# Minibinder variants against tRNA pseudouridine synthase B

The target was tRNA pseudouridine synthase B from the Nitrospinae/Tectomicrobia group.

Target sequence: MKLSGALNLRKAAGPTSHDLVDEVRRLVPPRTKVGHAGTLDPMAEGVLPVCLGAATKLFPYLLDCRKTYRAVMRFGLVTDTQDATGRALAEREPGEITLEDAQRLLDTFMGESVQVPPMYSALKQSGTRLHVLARAGVEVERKGRPIQVFGVRALAAAGPLLTFEVTCSRGTYIRALCHDVGALRGSGGCLEALTRTALGPFRLEASRSLEEIRALAGEGRLAGALVSPAEVLAHLPALTVRPEAGGRVRHGGALRASDWGEGETPPGEGPVRLLSPEGELLAVGRVLSPRERGRGWVAPERVFA

Starting binder sequence: MSEESKEIVKMIDNIKNEPFMSTLAWNLVKRAFKYKKVPKEETKRIKKEVRGMGFEEAKKLVLKILSL

Computed backbone of the complex, before any changes:
Amino acid sequence: MKLSGALNLRKAAGPTSHDLVDEVRRLVPPRTKVGHAGTLDPMAEGVLPVCLGAATKLFPYLLDCRKTYRAVMRFGLVTDTQDATGRALAEREPGEITLEDAQRLLDTFMGESVQVPPMYSALKQSGTRLHVLARAGVEVERKGRPIQVFGVRALAAAGPLLTFEVTCSRGTYIRALCHDVGALRGSGGCLEALTRTALGPFRLEASRSLEEIRALAGEGRLAGALVSPAEVLAHLPALTVRPEAGGRVRHGGALRASDWGEGETPPGEGPVRLLSPEGELLAVGRVLSPRERGRGWVAPERVFA
Amino acid sequence: MSEESKEIVKMIDNIKNEPFMSTLAWNLVKRAFKYKKVPKEETKRIKKEVRGMGFEEAKKLVLKILSL
């Protein structure tokens, strides 16, 4: 059985993202490629797309999509990891916070913003050494990196806890966001709990637990649960390639307006899905620059089938 | 001083001893521009002129913007 597509897996808190990939690998034929799109920390839960077979070629396009998180942060606690599992560095009275005040703090980061990544993000296994390096790194040369926050909303406040939702670009660390919000308030803060509610087209509401995936596999129904390669990239625009141009797509040749559906317009830039008339993913294309337009308007970048 | 200006000044004071105070202060420069409704073109010009400044320069800029 050839499996090509993605599972919308719901990761529970505890296991690593790799642990889930290993479990899925045990449920599919031995030579099936298996990988996940976008790591979740052990403490985090939520959407973890797992690509199978040829769909693993689509990872670059999934990694660039927006992510939505529901986070619980704790005011009054600063930790070395910037989450509640870390070693306490400081404790302060959390004070009382209203949703209105929380929203104003969160709005500081709306749009283009700058974030210093957590110190241990590159060295996941050593807290003590990272604690020393974090202090030295702050003094030496740690630089902020740009991020994009597309939306942020305070949802609930209870005691020292604030629940909020954020939609953001790749490379955004919610632990760092919680730390920075706490610093702005003067109370300190860290991440208490994290759920990824969306990654591109993958939504929490349509996700399946590992137990559900095992049941489907045991019933021989796993293939029917896959998100198709075309739908894996549903966050990207699409062009419907005319049948007579299919061969050119498969051989990497550029396309022009006569090669796709009447009235369809490529995006101004970025990747575009090249679909068959039946809706199957033929390739991911890129929009050609004006200097390249002698070749056409859109060229296949990643031929799928 | 307005309520929003007082809040921004308080946030600057809160972060002055934080390890990444310069980065946080630059996020507050953005917030100050938004609050004072500084035109987009003027915001871009000012950001180009002060790129790379540390905490003290960001703080001075925030206070200058709030005085508009």

All structures and binding outcomes here were predicted by modelling the interface, and none was measured.

## 1. N27Y/R31Y

N27Y/R31Y, in the binder's second helix, sharply decreased predicted affinity relative to the starting design. Binder Asn27 had rested against target Phe109 and hydrogen-bonded to the Val114 backbone, while binder Arg31 had bonded to target Thr108 and the Arg104 backbone. The variant could not be placed reliably on the target, leaving its contacts unknown. Two bulky rings may have been a poor fit for these polar sites, but their effects could not be separated. Neither was kept.

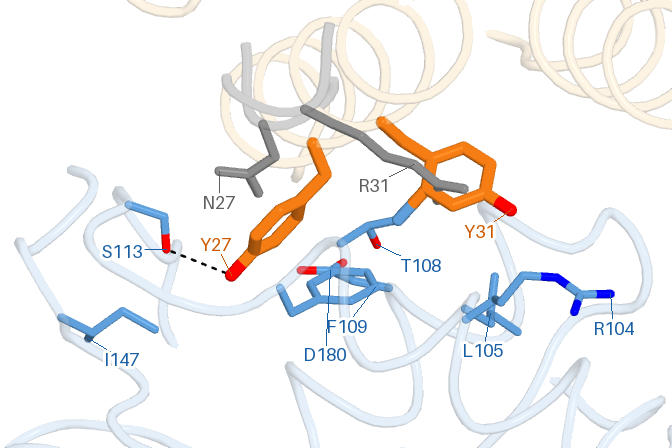
N27Y/R31Y near target Arg104, Thr108 and Phe109, with old side chains in gray, new ones in orange and target residues in blue. Dashes in these pictures mark polar contacts in a single prediction; some don't hold up in repeat predictions, and the text doesn't count them.

## 2. F20N

F20N, in the loop between the binder's first two helices, gave a large predicted gain. Phe20 had leaned on target Val116, whereas Asn20 formed a hydrogen bond with target Asp180. Binder Leu24 also reached target Phe109, and binder Ile15 lost touch with target Ala183. A polar side chain probably made a better neighbour for the Asp180 carboxylate than a hydrophobic ring did. This variant became the running best.

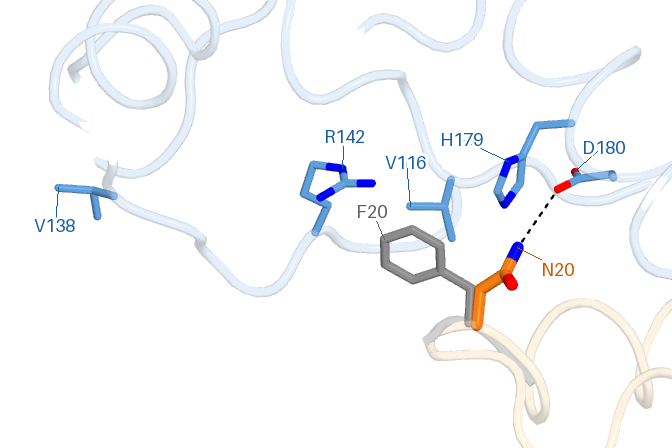
F20N with target Val116, Arg142, His179 and Asp180.

## 3. I15V/R31K

I15V/R31K left predicted affinity about the same. In the binder's first helix, Val15 retained isoleucine's contact with target Leu184 and added Ala183. Binder Lys31 reproduced arginine's hydrogen bonds to target Thr108 and the Arg104 backbone. Both mutations preserved the character of the side chain, which may explain the tolerance, but neither was carried forward.

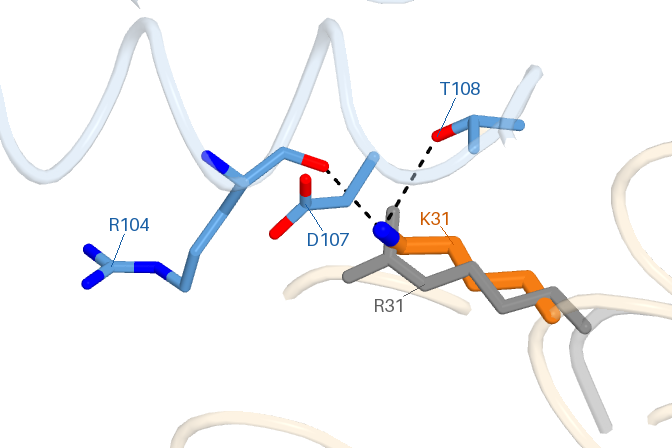
R31K beside target Arg104, Asp107 and Thr108.

## 4. M11R

With M11R, the modelled interaction got much weaker, and the mutation was dropped. Met11, in the binder's first helix, had nestled against target Leu105 and Leu184. The arginine variant had no dependable binding geometry to inspect. A likely cause was the cost of pulling a charged group out of water and setting it against two leucines.

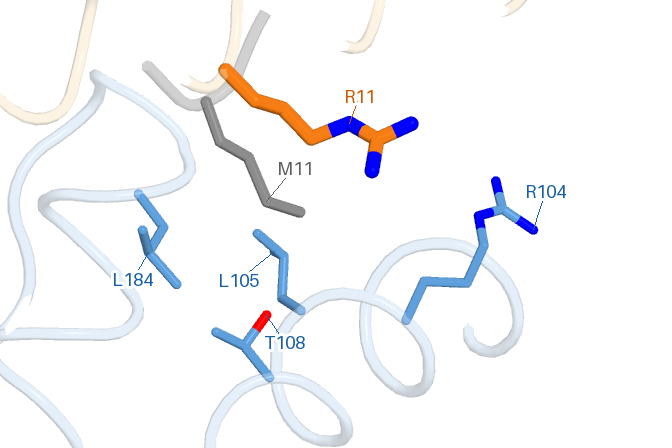
M11R laid onto the earlier design's pose, near target Leu105 and Leu184.

## 5. M11Y

M11Y also produced a large predicted loss and was discarded. Again the complex was too uncertain to show what replaced methionine's contacts with target Leu105 and Leu184. Tyrosine is uncharged, so charge alone could not explain both results. The site seemed to prefer a flexible, nonpolar chain to either a charged one or a rigid ring with a polar tip.

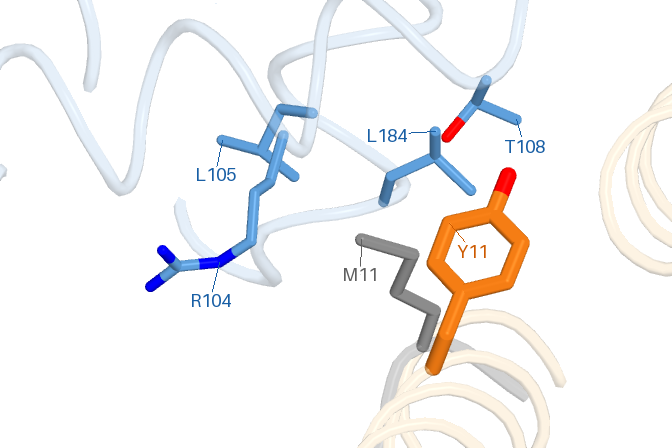
M11Y superimposed on the earlier design's pose, with target Arg104, Leu105, Thr108 and Leu184.

## 6. N20M

N20M was predicted to diminish binding greatly. The binder loop gave up its hydrogen bond to target Asp180 for a nonpolar contact with Val116, and binder Asn14 no longer lay against target Leu184. Methionine thus behaved much like the original phenylalanine, supporting the idea that this position needed polarity. Asn20 stayed.

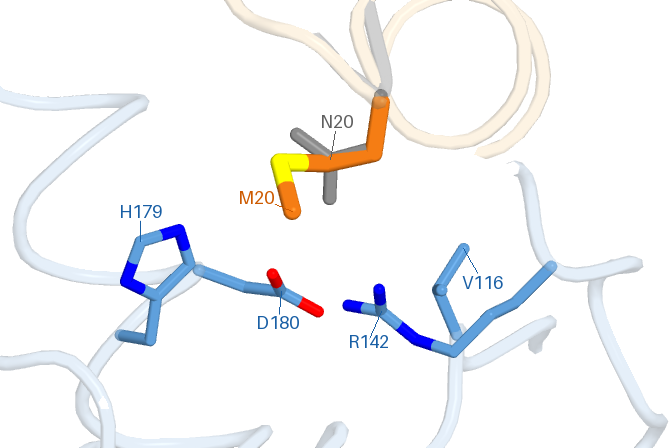
N20M among target Val116, Arg142, His179 and Asp180.

## 7. R31K

On its own, R31K made no appreciable difference to predicted affinity. Like arginine, binder Lys31 sat against target Thr108 and hydrogen-bonded to it and to the Arg104 backbone. Either long hydrogen-bond donor apparently served here. The running best retained Arg31.

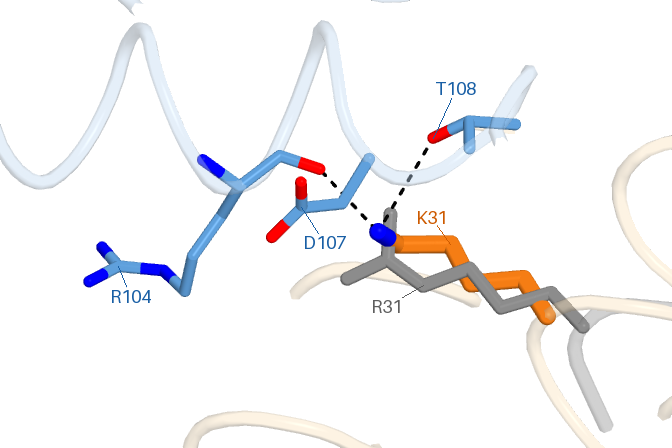
R31K with target Arg104, Asp107 and Thr108.

## 8. F33S

F33S, in the binder's second helix, increased predicted affinity. Neither phenylalanine nor serine made a lasting contact with the target. Elsewhere, binder Asn20 gained contact with target Val116, and binder Lys30 gained a hydrogen bond to target Ser113, while some packing against target Arg104, Phe109 and Glu112 disappeared. The effect may have been indirect, as these mixed changes did not clearly explain it. F33S joined F20N in the running best.

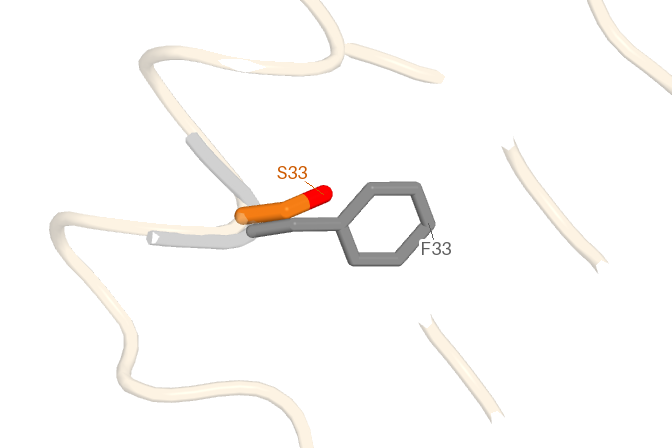
F33S, with no target residue close enough to be drawn.

## 9. E7D

Predicted affinity was essentially unchanged by E7D, in the binder's first helix. Both Glu7 and the shorter Asp7 formed a salt bridge with target Arg104, and binder Leu24 regained contact with target Phe109. The flexible arginine could presumably accommodate either acid. The mutation was not adopted.

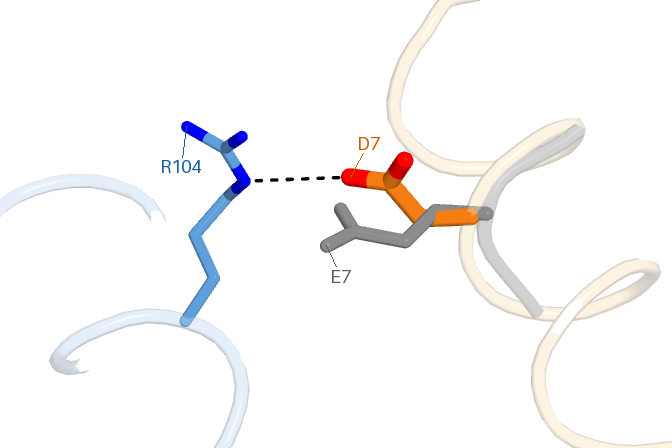
E7D next to target Arg104.

## 10. E7L/I46Y

E7L/I46Y was predicted to boost binding. Binder Leu7 lay against target Arg104 in place of the salt bridge, while position 46, in the binder's third helix, had no persistent target contact before or after. Binder Glu3 gained a backbone hydrogen bond with target Arg104, and binder Leu24 and Trp26 reached target Leu184 and Glu112, respectively.

Arginine's hydrocarbon stem can make a good partner for leucine, and exposed salt bridges often contribute little. Still, neither mutation was tested alone, so the gain belonged to the pair. Both entered the running best.

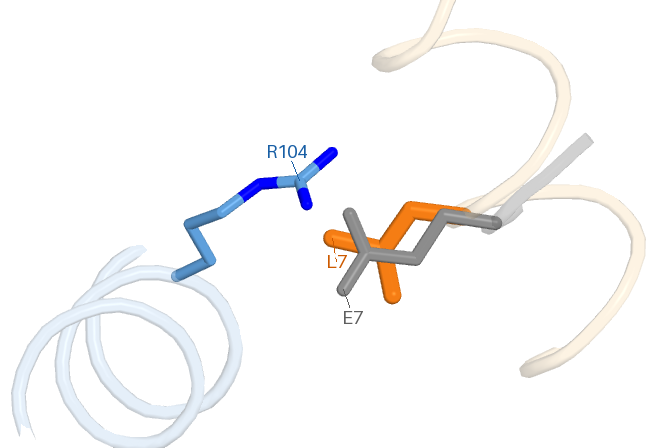
E7L next to target Arg104.

## 11. M11R/R31K

Predicted affinity was far lower with M11R/R31K, and the pair was rejected. Binder Arg11 occupied methionine's place against target Leu105 and Leu184. Binder Lys31 kept the bond to the target's Arg104 backbone but lacked the one to Thr108, and binder Glu3 lost its bond to target Arg104.

Since R31K alone had been neutral and M11R alone very costly, Arg11 was the likelier cause. Touching the same residues did not necessarily mean suiting them chemically.

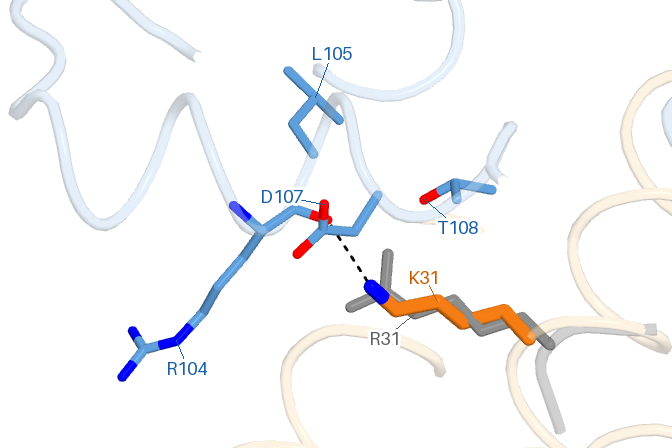
R31K near target Arg104, Leu105, Asp107 and Thr108.

## 12. W26K

W26K, in the binder's second helix, left the modelled interaction about as strong as before. Trp26 had stretched across target Glu112, Ser113 and Val114, whereas Lys26 met only Val114. Binder Leu24 also slipped away from target Leu184. The ring's broader coverage apparently added little, although Trp26 remained in the running best.

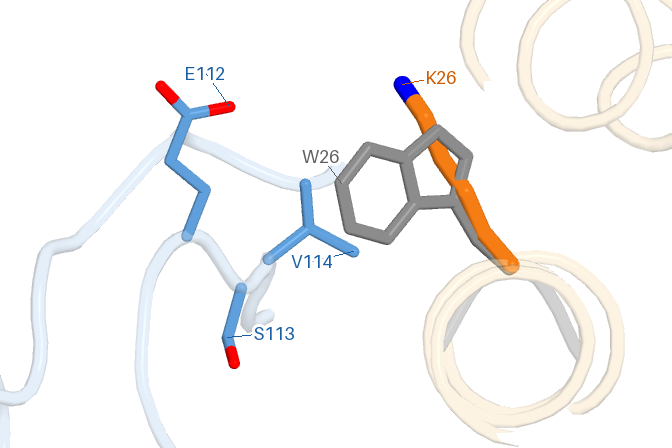
W26K alongside target Glu112, Ser113 and Val114.

## 13. T23K

T23K caused a steep decrease in predicted affinity. Thr23, in the binder's second helix, had fitted against the target strand at Val114 and Gln115 and the adjoining Val116. Lys23 only grazed Val114. Binder Leu24 also lost target Leu184, and binder Trp26 lost target Glu112 and Ser113. This spread of losses suggested that the long, charged chain did not fit threonine's space and disturbed its neighbours. Thr23 was retained.

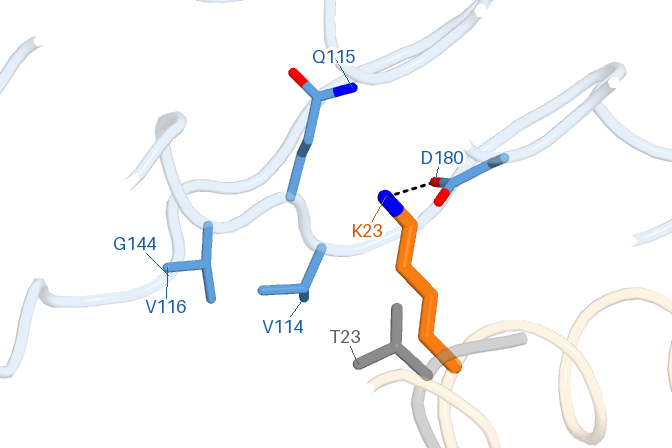
T23K with target Val114, Gln115, Val116, Gly144 and Asp180.

## 14. N14Y/E18S

N14Y/E18S brought a large predicted loss and was set aside. Asn14, in the binder's first helix, had hydrogen-bonded to the backbone of target Leu184 and Arg185, at the end of a helix. Tyr14 still touched those residues and Gly186 but made neither bond. In the binder loop, Ser18 lacked glutamate's contact with target Ala183, and binder Ile15 also parted from target Leu184.

A small amide is well suited to the exposed backbone at a helix end, so losing it was a plausible cause. A contribution from E18S could not be excluded.

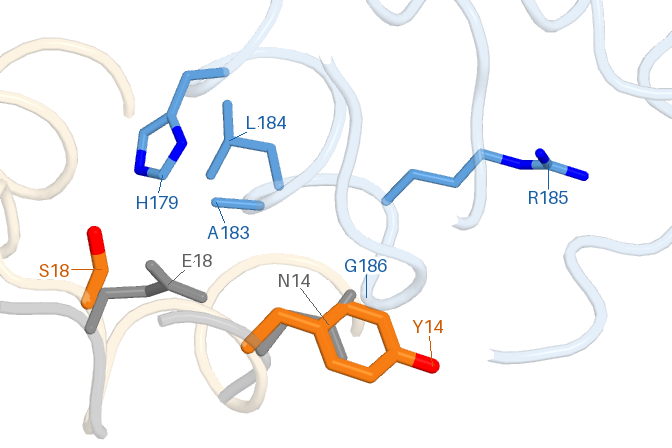
N14Y/E18S around target Ala183, Leu184, Arg185 and Gly186.

## 15. N27H/R31K

With N27H/R31K, predicted affinity was lower, so the running best stood. Binder His27 preserved asparagine's contact with target Phe109 and its bond to the Val114 backbone, and added packing against Ser113 and Val114. Binder Lys31 kept arginine's hydrogen bonds. However, binder Met11, Asn14 and Thr23 lost packing against target Leu105, Leu184 and Gln115, respectively. Given the earlier tolerance of R31K, the larger ring at position 27 may have loosened the fit elsewhere.

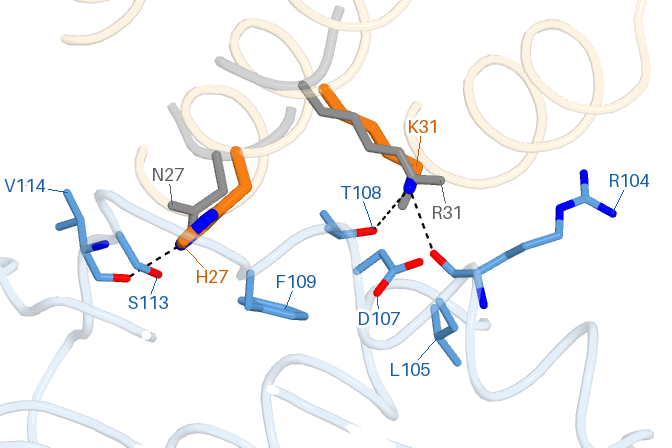
N27H/R31K near target Arg104, Thr108, Phe109, Ser113 and Val114.

## 16. W26M/N27Y

The modelled interaction became far weaker with W26M/N27Y, and neither mutation was kept. Binder Met26 held tryptophan's contacts with target Ser113 and Val114 but not Glu112. Binder Tyr27 retained the contact with target Phe109 and the Val114 backbone bond, and even added a hydrogen bond to Ser113. Meanwhile, binder Met11, Asn14 and Thr23 lost packing against target Leu105, Leu184 and Val114, respectively.

Every variant with a ring at position 27 had fared worse, which pointed to excess bulk, although each also carried a second mutation.

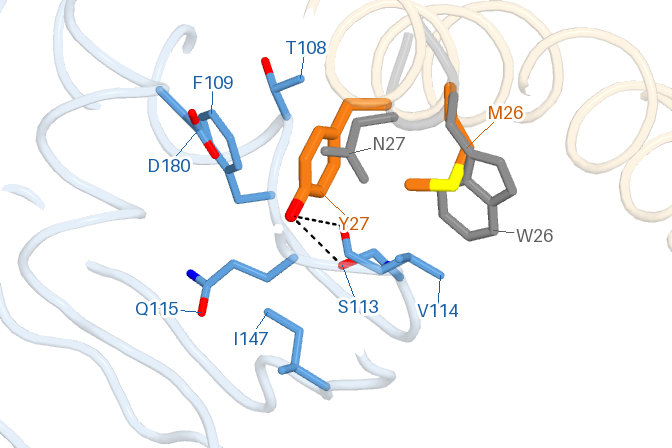
W26M/N27Y with target Phe109, Ser113, Val114 and Gln115.

## 17. N20H

N20H left predicted affinity roughly level. Binder His20 stayed against target Val116 but did not make asparagine's hydrogen bond to Asp180. That particular bond therefore seemed dispensable, and polarity better explained why asparagine and histidine fared well where phenylalanine and methionine did not. Asn20 remained in place.

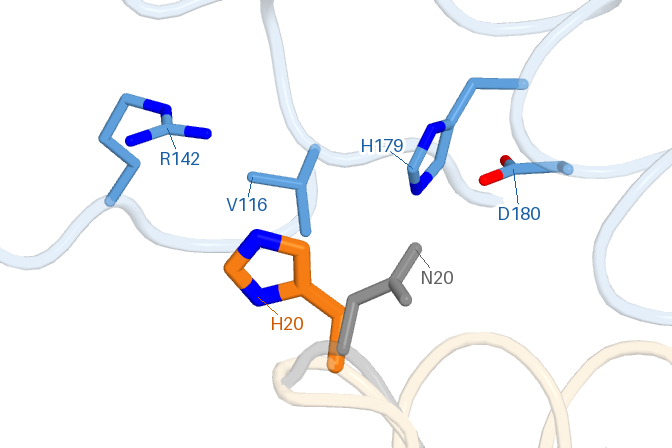
N20H among target Val116, Arg142, His179 and Asp180.

## The overall best design

The best design carried E7L/F20N/F33S/I46Y. Its predicted affinity was far higher than that of the start, and its interface was modelled with confidence.

Final binder sequence: MSEESKLIVKMIDNIKNEPNMSTLAWNLVKRASKYKKVPKEETKRYKKEVRGMGFEEAKKLVLKILSL

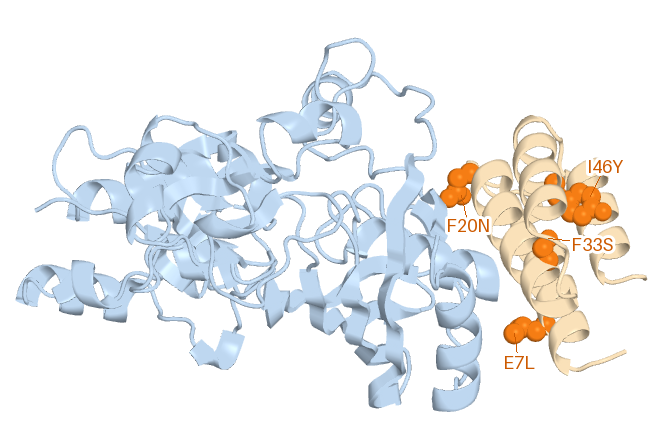
The whole final complex, with the target in pale blue, the binder in pale orange and side chains that differ from the start as orange spheres.

## What this target wants from a binder

The predictions favored a hydrophobic centre bordered by compact polar residues. Binder Met11 met target Leu105 and Leu184, with binder Ile15, Leu24 and Leu28 also gathered around Leu184. At the border, they favored asparagine or histidine at binder position 20 near target Asp180, and the small binder Thr23 against the target strand. Binder Asn14 and Asn27 supplied hydrogen bonds to the target backbone, though the evidence for their importance came only from paired mutations.

Binder position 31 accepted arginine or lysine beside target Thr108, position 26 tolerated lysine, and position 7 did not appear to need an acid opposite target Arg104. Binder Lys30 bonded to the target backbone and binder Lys47 formed a salt bridge with target Glu112, but neither was varied. Binder Ser33 helped for reasons the contacts left unclear.

The changes to avoid, according to the predictions, were arginine or tyrosine at binder position 11, a hydrophobic side chain at 20, lysine at 23 and, probably, rings in place of the asparagines at 14 and 27.